# Side-chain swaps in a minibinder against a thiolase C-terminal domain-containing protein

The target is a bacterial thiolase C-terminal domain-containing protein.

Target sequence: MGPVVGPAQMTVDTAAQAYNEAGIGPEDLDLVQVHDAFAIEELEYYELLGLCKPGEAEKCIEEGHFELHGRLPVSTDGGLIARGHPGGPTGLAQIWETSLQLRGEAGKRQVEGARIGLCHMMGGGSVCVIHILQRD

Starting binder: QEFFSVKDEDENIEKNLLKTYEIDLKIYKEEVEEEEEEEEEEEEEEEEYEEEALELFREILEMMRESKIRIIVSVMYKSSSQ

Predicted starting complex, target first:
Amino acid sequence: MGPVVGPAQMTVDTAAQAYNEAGIGPEDLDLVQVHDAFAIEELEYYELLGLCKPGEAEKCIEEGHFELHGRLPVSTDGGLIARGHPGGPTGLAQIWETSLQLRGEAGKRQVEGARIGLCHMMGGGSVCVIHILQRD
Amino acid sequence: QEFFSVKDEDENIEKNLLKTYEIDLKIYKEEVEEEEEEEEEEEEEEEEYEEEALELFREILEMMRESKIRIIVSVMYKSSSQ
Repeated sequence: MGPVVGPAQMTVDTAAQAYNEAGIGPEDLDLVQVHDAFAIEELEYYELLGLCKPGEAEKCIEEGHFELHGRLPVSTDGGLIARGHPGGPTGLAQIWETSLQLRGEAGKRQVEGARIGLCHMMGGGSVCVIHILQRD
Repeated sequence: QEFFSVKDEDENIEKNLLKTYEIDLKIYKEEVEEEEEEEEEEEEEEEEYEEEALELFREILEMMRESKIRIIVSVMYKSSSQ
């Protein structure tokens, strides 16, 4: 009987594959959109995606590391309001917000000089998807 | 358990975005099935979701075609099930 892979390991493995294929590491990211269906899972995903050291997500959050003006902004959702679109499909909304940021068109939420963003989403317990977007 | 990976090339921008749309729709349907509210209300909500998703898909596609933004890696991990 082989190991059953749960959401945490799925995220670790998918992130490792995505970083390897893109030729980058988490230190190269300028912003991230994370699957945030439940607050406790969100904390785990920060660490599982390599955005901070294991066990340090809560500390990083308290220090503002992942806020808009922090070292690595996460979940910069405000773009749908500017378009007048309420919440909707999570993956497409993540890509849209990331694209807006990479174009420099996010307005007050703009991450200055953003060139590389990552989108992370989960489908129940069976699917993990990661997209890495880049501006040339 | 297998990784499914798609790297973006010029001809694959629409395919990558379409795959994301399909995944969003699948995830939404799984969440709806998990809720206990079945009935006719669900059908209207599903149609509204699909319309919003399609609109967003078209807007993203236009944005990506008009700018230098590419999805350079798209990786999906799908757990085996029976």

All structures and binding outcomes here are computed predictions, not measurements.

1. Ile60→Thr + Val73→Ala makes the starting design a stronger predicted binder. On the binder's strand, Ala73 keeps its backbone pairing with target Ile132 and trades contact with target Glu21 for packing against Ile132. In the second helix, Thr60 retains target Ile95 and Trp96 but lets go of Leu92. A smaller residue at 73 may help seat the strand, though neither swap is isolated. This variant becomes the incumbent, the design on which further swaps are made.

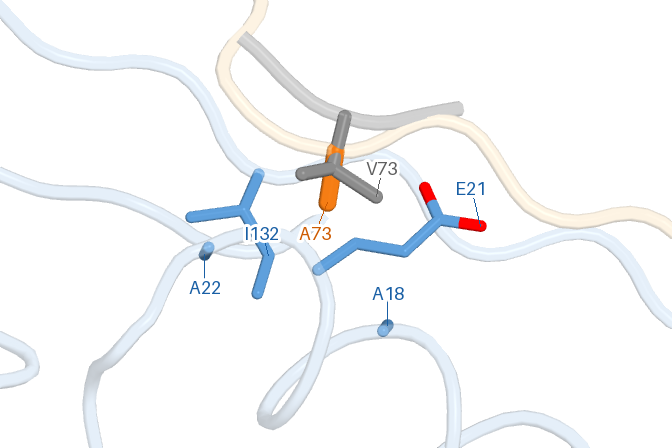
Val73→Ala, with the old side chain gray, the new one orange, and target Ala18, Glu21, Ala22 and Ile132 blue. Throughout, dashed lines are the polar contacts of just the one model drawn; the description keeps to bonds found in a majority of the models.

2. With Ile71→Leu + Ala73→Lys, the modelled hold on the target loosens. On the strand, Leu71 keeps target Leu133 and adds His131. Lys73 reaches target Glu21 but no longer rests against Ala18 or Ile132, although the backbone pairing survives. A long, charged side chain probably fits poorly where a methyl group sat. The incumbent stays.

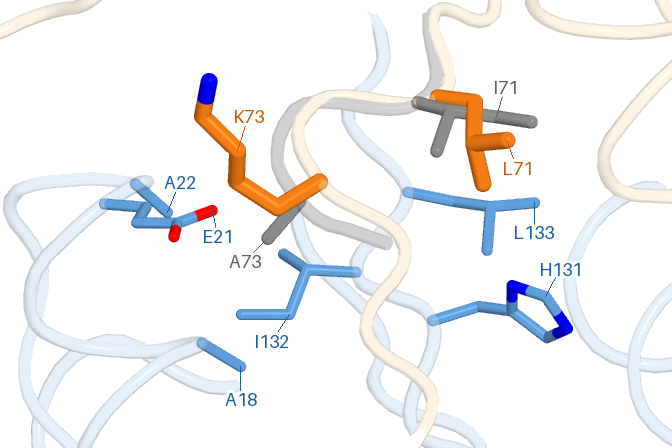
Ile71→Leu + Ala73→Lys beside target Ala18, Glu21, His131, Ile132 and Leu133.

3. Once Ile27→Ser + Ile72→Leu + Val75→Thr is in the sequence, predicted affinity is about unchanged. In the first helix, Ser27 exchanges packing with target Met121 and Gly123 for a hydrogen bond to the Gly124 backbone. On the strand, Leu72 preserves isoleucine's contacts, and Thr75 hydrogen-bonds to target Glu21. Polar gains may offset lost packing. The swaps are not kept.

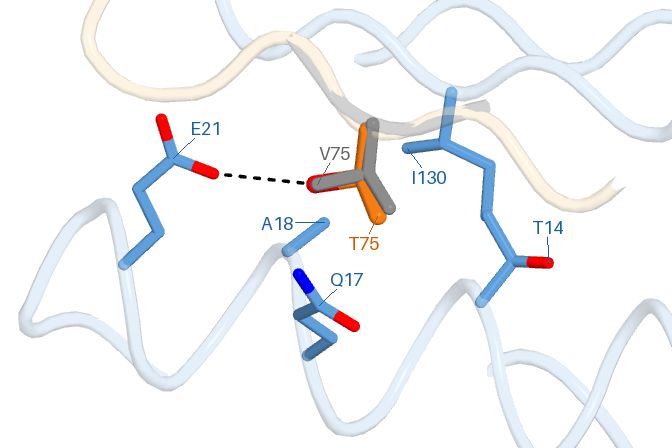
Val75→Thr among target Thr14, Gln17, Ala18, Glu21 and Ile130.

4. The Tyr28→Leu + Ile69→Trp variant is expected to bind far less tightly than the incumbent. Leu28, in the first helix, loses only a glancing contact with target Gly87. At the start of the strand, Trp69 keeps target Ser99, Leu102 and Leu133 and adds Arg103, but binder Thr60 loses target Ile95 and Trp96. The bulky indole may wedge the second helix away.

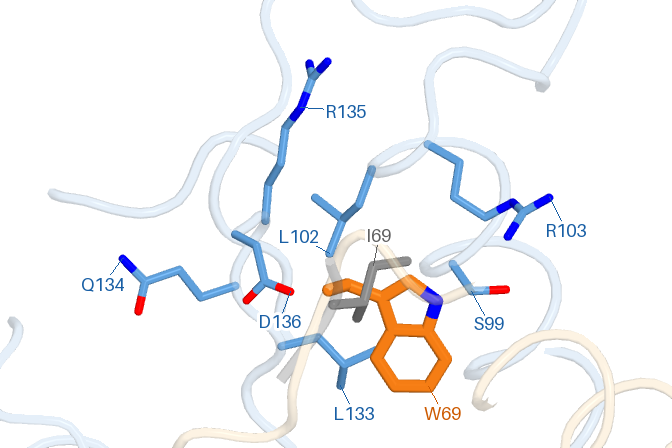
Ile69→Trp near target Ser99, Leu102, Arg103 and Leu133.

5. In the prediction, Met64→Phe + Ala73→Leu + Val75→Ser seems to bind about as strongly as the incumbent. The pose shifts, however: Leu73 and Ser75 lose their backbone pairing and leave target Ala18 for His131. In the second helix, Phe64 keeps target Ile95 but loses Leu133. A rearranged interface says little about fit at the original sites, and the incumbent stays.

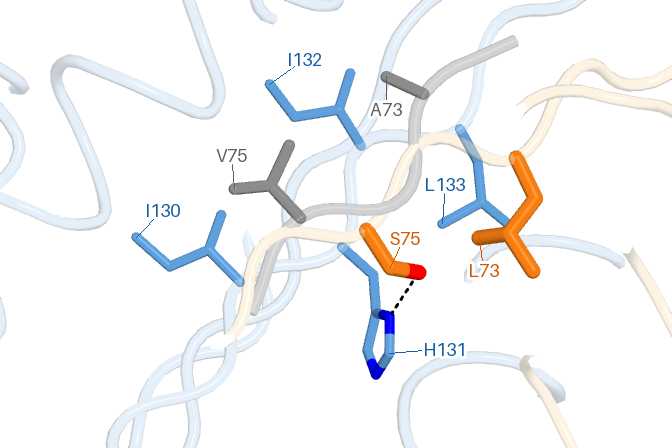
Ala73→Leu + Val75→Ser near target Ile130 to Leu133, with the old binder laid onto the new pose.

6. Versus the incumbent, Thr20→Ser + Tyr21→Gln + Asp24→Glu is predicted to be much the weaker binder. All lie in the first helix. Ser20 keeps the hydrogen bond to target His131 but, lacking threonine's methyl, loses Gly91, Leu92 and Ile95. Gln21 still meets target Leu92. The longer Glu24 bonds to the target backbone at Thr90 and Gly91 instead of Gly91 and Leu92. Both lost packing and altered bond geometry are plausible causes.

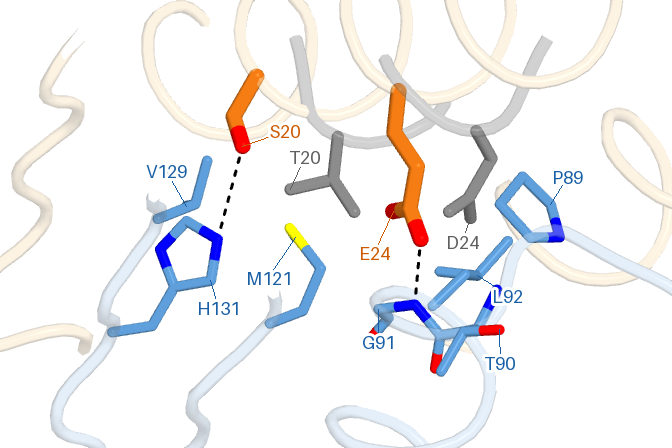
Thr20→Ser + Asp24→Glu beside target Pro89 to Leu92, Met121 and His131.

7. Lys68→Asn + Ile71→Val leaves a weaker predicted binder. Loop position 68 only grazes target Gln134 to Asp136 with either side chain, and Val71 still touches target Leu133. The swaps remove a positive charge and some hydrophobic bulk, but the contacts do not explain the decline.

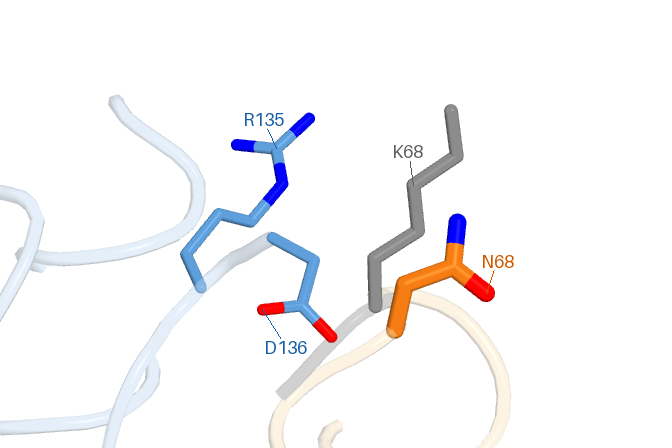
Lys68→Asn near target Arg135 and Asp136.

8. With Phe57→Met + Met63→Ile + Ile72→Glu, the computed grip slackens. In the second helix, Met57 retains target Leu92, while Ile63 no longer reaches target Trp96. Glu72 keeps its backbone pairing with target Ile132 but stops packing against it. A carboxylate is a poor partner for that hydrocarbon side chain, so it may share the cost with the swap at 63.

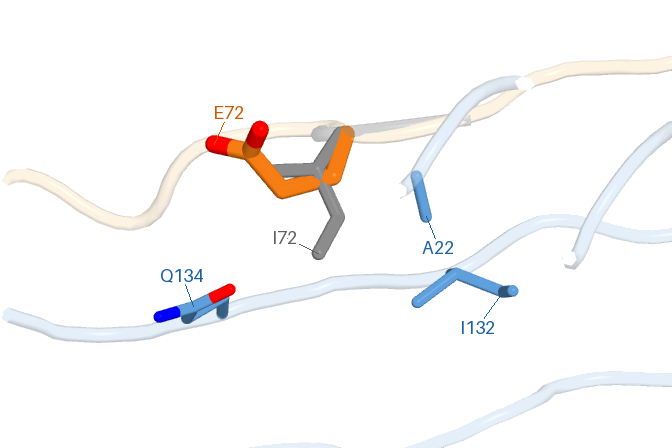
Ile72→Glu beside target Ala22, Ile132 and Gln134.

9. Once Glu31→Leu + Ala73→Leu is in place, expected affinity is lower. Leu31, in the first helix, picks up target Pro86. Leu73 trades packing against target Ile132 for Glu21, and binder Met64 and Ile69 both lose target Leu133. As with lysine, extra bulk at 73 appears hard to accommodate while the strand keeps its original pairing.

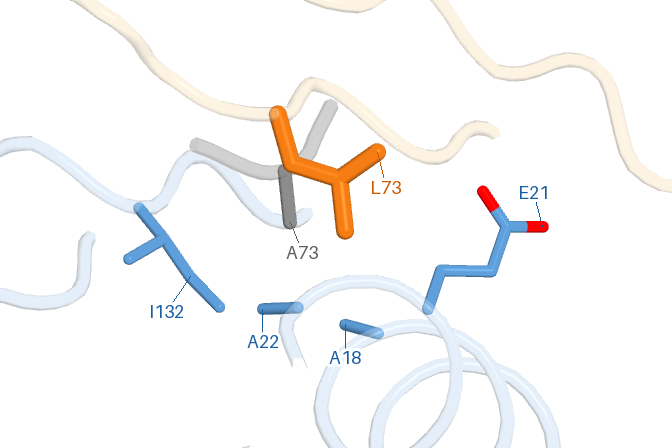
Ala73→Leu among target Ala18, Glu21, Ala22 and Ile132.

10. The Lys68→His + Ile72→Phe variant should, as modelled, bind less tightly than the incumbent. His68 remains at the fringe of the interface. Phe72 loses side-chain contact with target Ile132, just as glutamate does, and binder Ala73 loses target Ala22. Since phenylalanine is also hydrophobic, position 72 probably depends on shape as well.

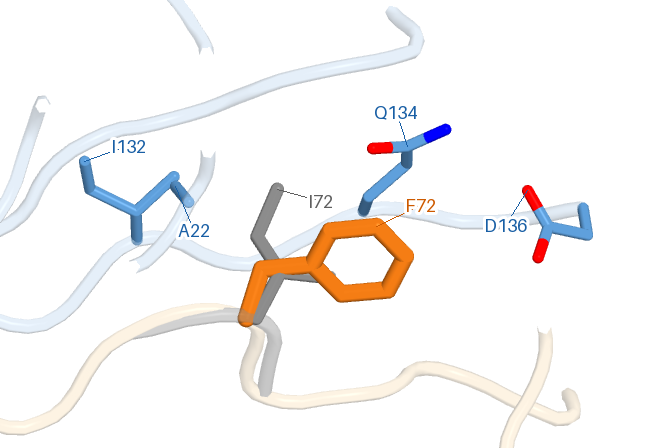
Ile72→Phe near target Ala22, Ile132, Gln134 and Asp136.

11. It seems from the prediction that Leu17→Phe + Phe57→Leu binds less strongly than the incumbent. Position 17, in the first helix, touches target Ile95 before and after, and position 57 likewise keeps target Leu92. These unchanged partners offer no clear explanation.

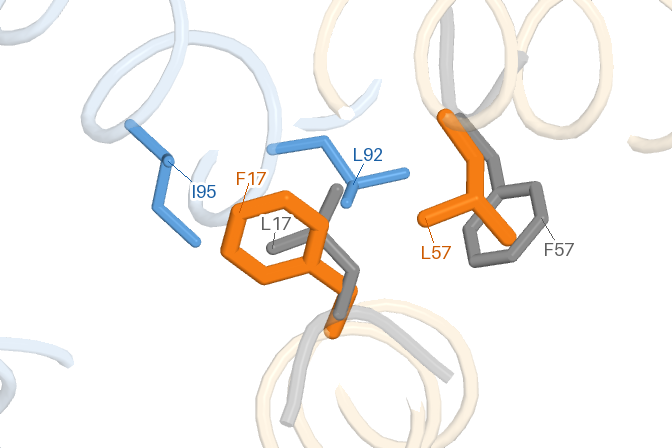
Leu17→Phe + Phe57→Leu beside target Leu92 and Ile95.

12. Against the incumbent, Tyr49→Phe + Met63→Leu + Ile71→Val is predicted to be about an equally good binder. In the second helix, Phe49 gives up a hydrogen bond to the target Gly88 backbone, but its ring still covers Gly88 and Pro89. Leu63 keeps methionine's partners, including target Trp96, which isoleucine misses. Val71 retains target Leu133. Preserved packing may be enough here, but the swaps are not carried forward.

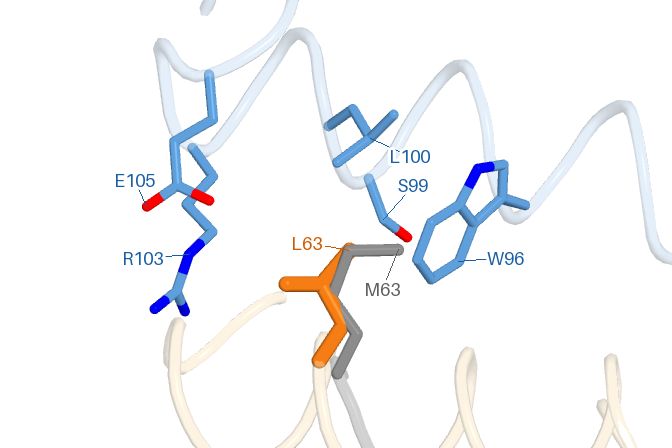
Met63→Leu among target Trp96, Ser99, Leu100 and Arg103.

13. Met64→Thr + Lys78→Tyr gives a weaker binder in the prediction. Met64 spans target Ile95 and Leu133, whereas the short, polar Thr64 merely brushes target Ser99. On the strand, Tyr78 gains target Val127 as binder Met76 loses it. The missing hydrophobic reach at 64 is a likely cost.

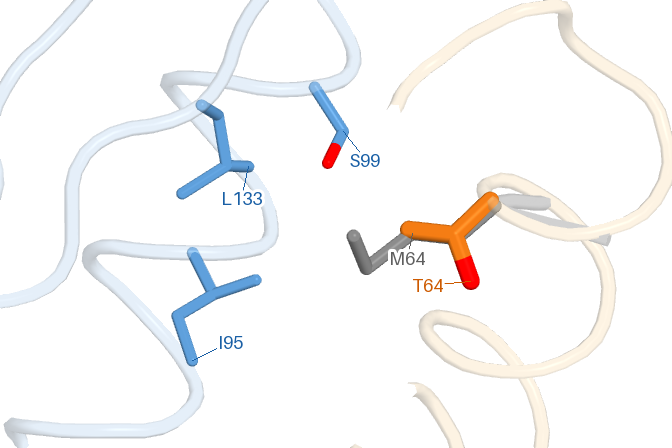
Met64→Thr near target Ile95, Ser99 and Leu133.

14. With Glu31→Ser + Ser79→Gln, the modelled hold tightens. At the far end of the strand, Gln79 keeps serine's pairing with target Ser126, adds packing with Val4, Val5 and Met10, and hydrogen-bonds to the backbones of Val5 and Gly125. Ser31 makes no lasting contact, so glutamine's length and amide tip are the likelier explanation, though untested alone. Both swaps enter the incumbent.

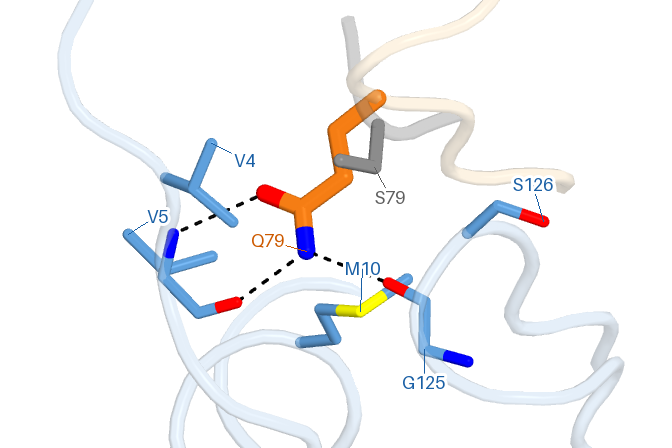
Ser79→Gln among target Val4, Val5, Met10, Gly125 and Ser126.

15. Once Tyr49→Arg + Val75→Phe is introduced, predicted affinity falls. Arg49 abandons the ring's seat on target Gly88 and Pro89. Phe75 loses target Thr14 and Ala18, suggesting that it is too large for valine's niche. Binder Thr20 also loses its hydrogen bond to target His131, so the disturbance extends beyond the swapped sites.

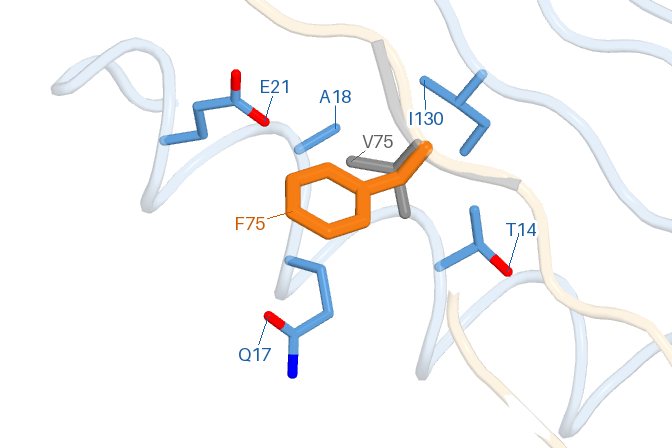
Val75→Phe beside target Thr14, Gln17, Ala18, Glu21 and Ile130.

16. The Tyr21→Met + Phe57→Leu + Ser67→Gly variant is expected to bind more tightly than the incumbent. Met21 and Leu57 both stay against target Leu92. Gly67, at the end of the second helix, gives up a hydrogen bond to target Arg103, which now bonds to the backbone of binder Met63 and forms a salt bridge with binder Glu66. That rearrangement may help. Leu57 also occurs in variant 11, so it guarantees no gain. All three swaps are carried forward.

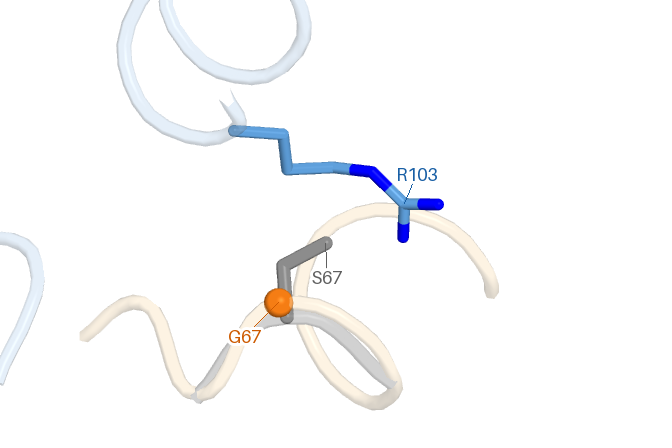
Ser67→Gly beside target Arg103.

17. As computed, Thr20→Ser + Ile72→His + Tyr77→Phe appears to bind far less strongly than the incumbent. Ser20 again loses target Gly91, Leu92 and Ile95. On the strand, His72 retains isoleucine's partners, while Phe77, lacking the hydroxyl, loses target Asp13. Ser20 is shared with the large drop in variant 6, which casts suspicion on it without isolating it.

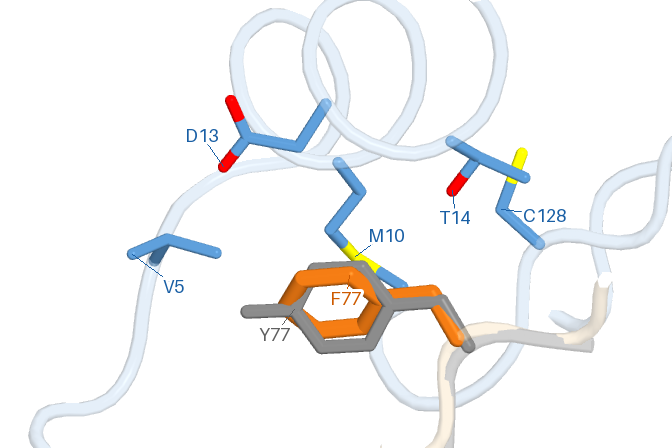
Tyr77→Phe near target Val5, Met10, Asp13, Thr14 and Cys128.

18. Versus the incumbent, Glu11→Lys + Asn12→Arg + Glu66→Lys is probably an equally good binder, as modelled. Positions 11 and 12, in the first helix, have no stable partner before or after. Lys66 forfeits the salt bridge to target Arg103, suggesting that this bridge contributes little. The incumbent stays.

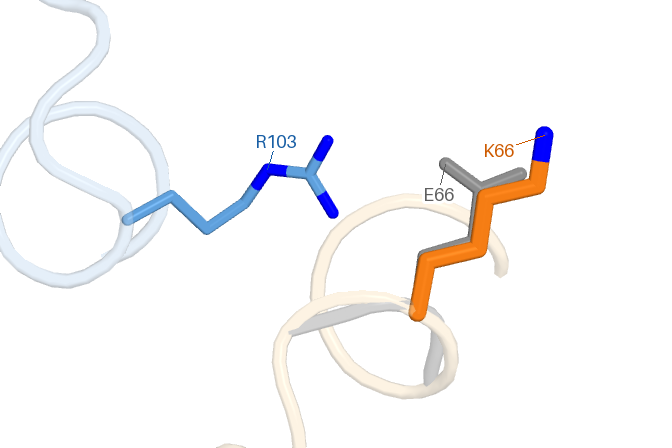
Glu66→Lys beside target Arg103.

The best design is variant 16, predicted to bind far better than the start. It carries Tyr21→Met + Glu31→Ser + Phe57→Leu + Ile60→Thr + Ser67→Gly + Val73→Ala + Ser79→Gln.

Final binder: QEFFSVKDEDENIEKNLLKTMEIDLKIYKESVEEEEEEEEEEEEEEEEYEEEALELLRETLEMMREGKIRIIASVMYKQSSQ

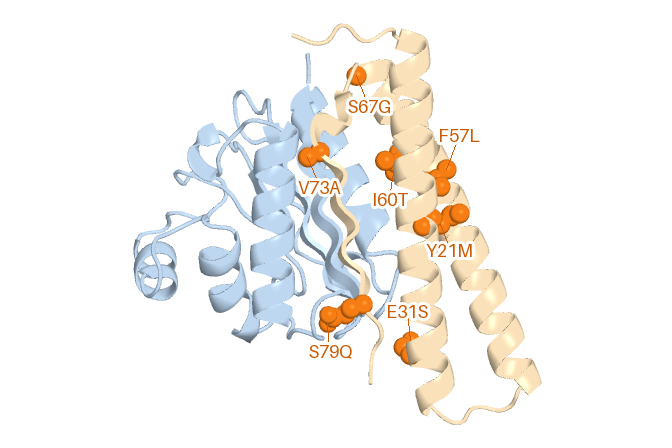
The final complex, with the target pale blue, the binder pale orange, and side chains that differ from the start as orange spheres.

The predictions favor a binder strand paired along target Ser126 to Gln134, with two helices covering target Pro89 to Arg103. Because swaps always come in groups, the preferences at single positions are inferences.

On the binder's strand, they favor isoleucine at 69, isoleucine or leucine at 72, alanine at 73 against target Ala18 and Ala22, and a compact valine or threonine at 75. Binder Tyr77 and Gln79 reach target Val5 and Met10, with glutamine adding hydrogen bonds to the target backbone.

On the binder's helices, they favor Thr20 for its methyl and hydroxyl, Asp24 for bonding to the target backbone, and an aromatic ring at 49. Hydrophobic residues at 21 and 57 cover target Leu92, methionine or leucine at 63 meets target Trp96, and a long nonpolar side chain suits 64.

The largest predicted losses accompany serine at 20 and tryptophan at 69. Also best avoided are bulk at 73 or 75, charged or aromatic residues at 72, arginine at 49, and a short polar residue at 64.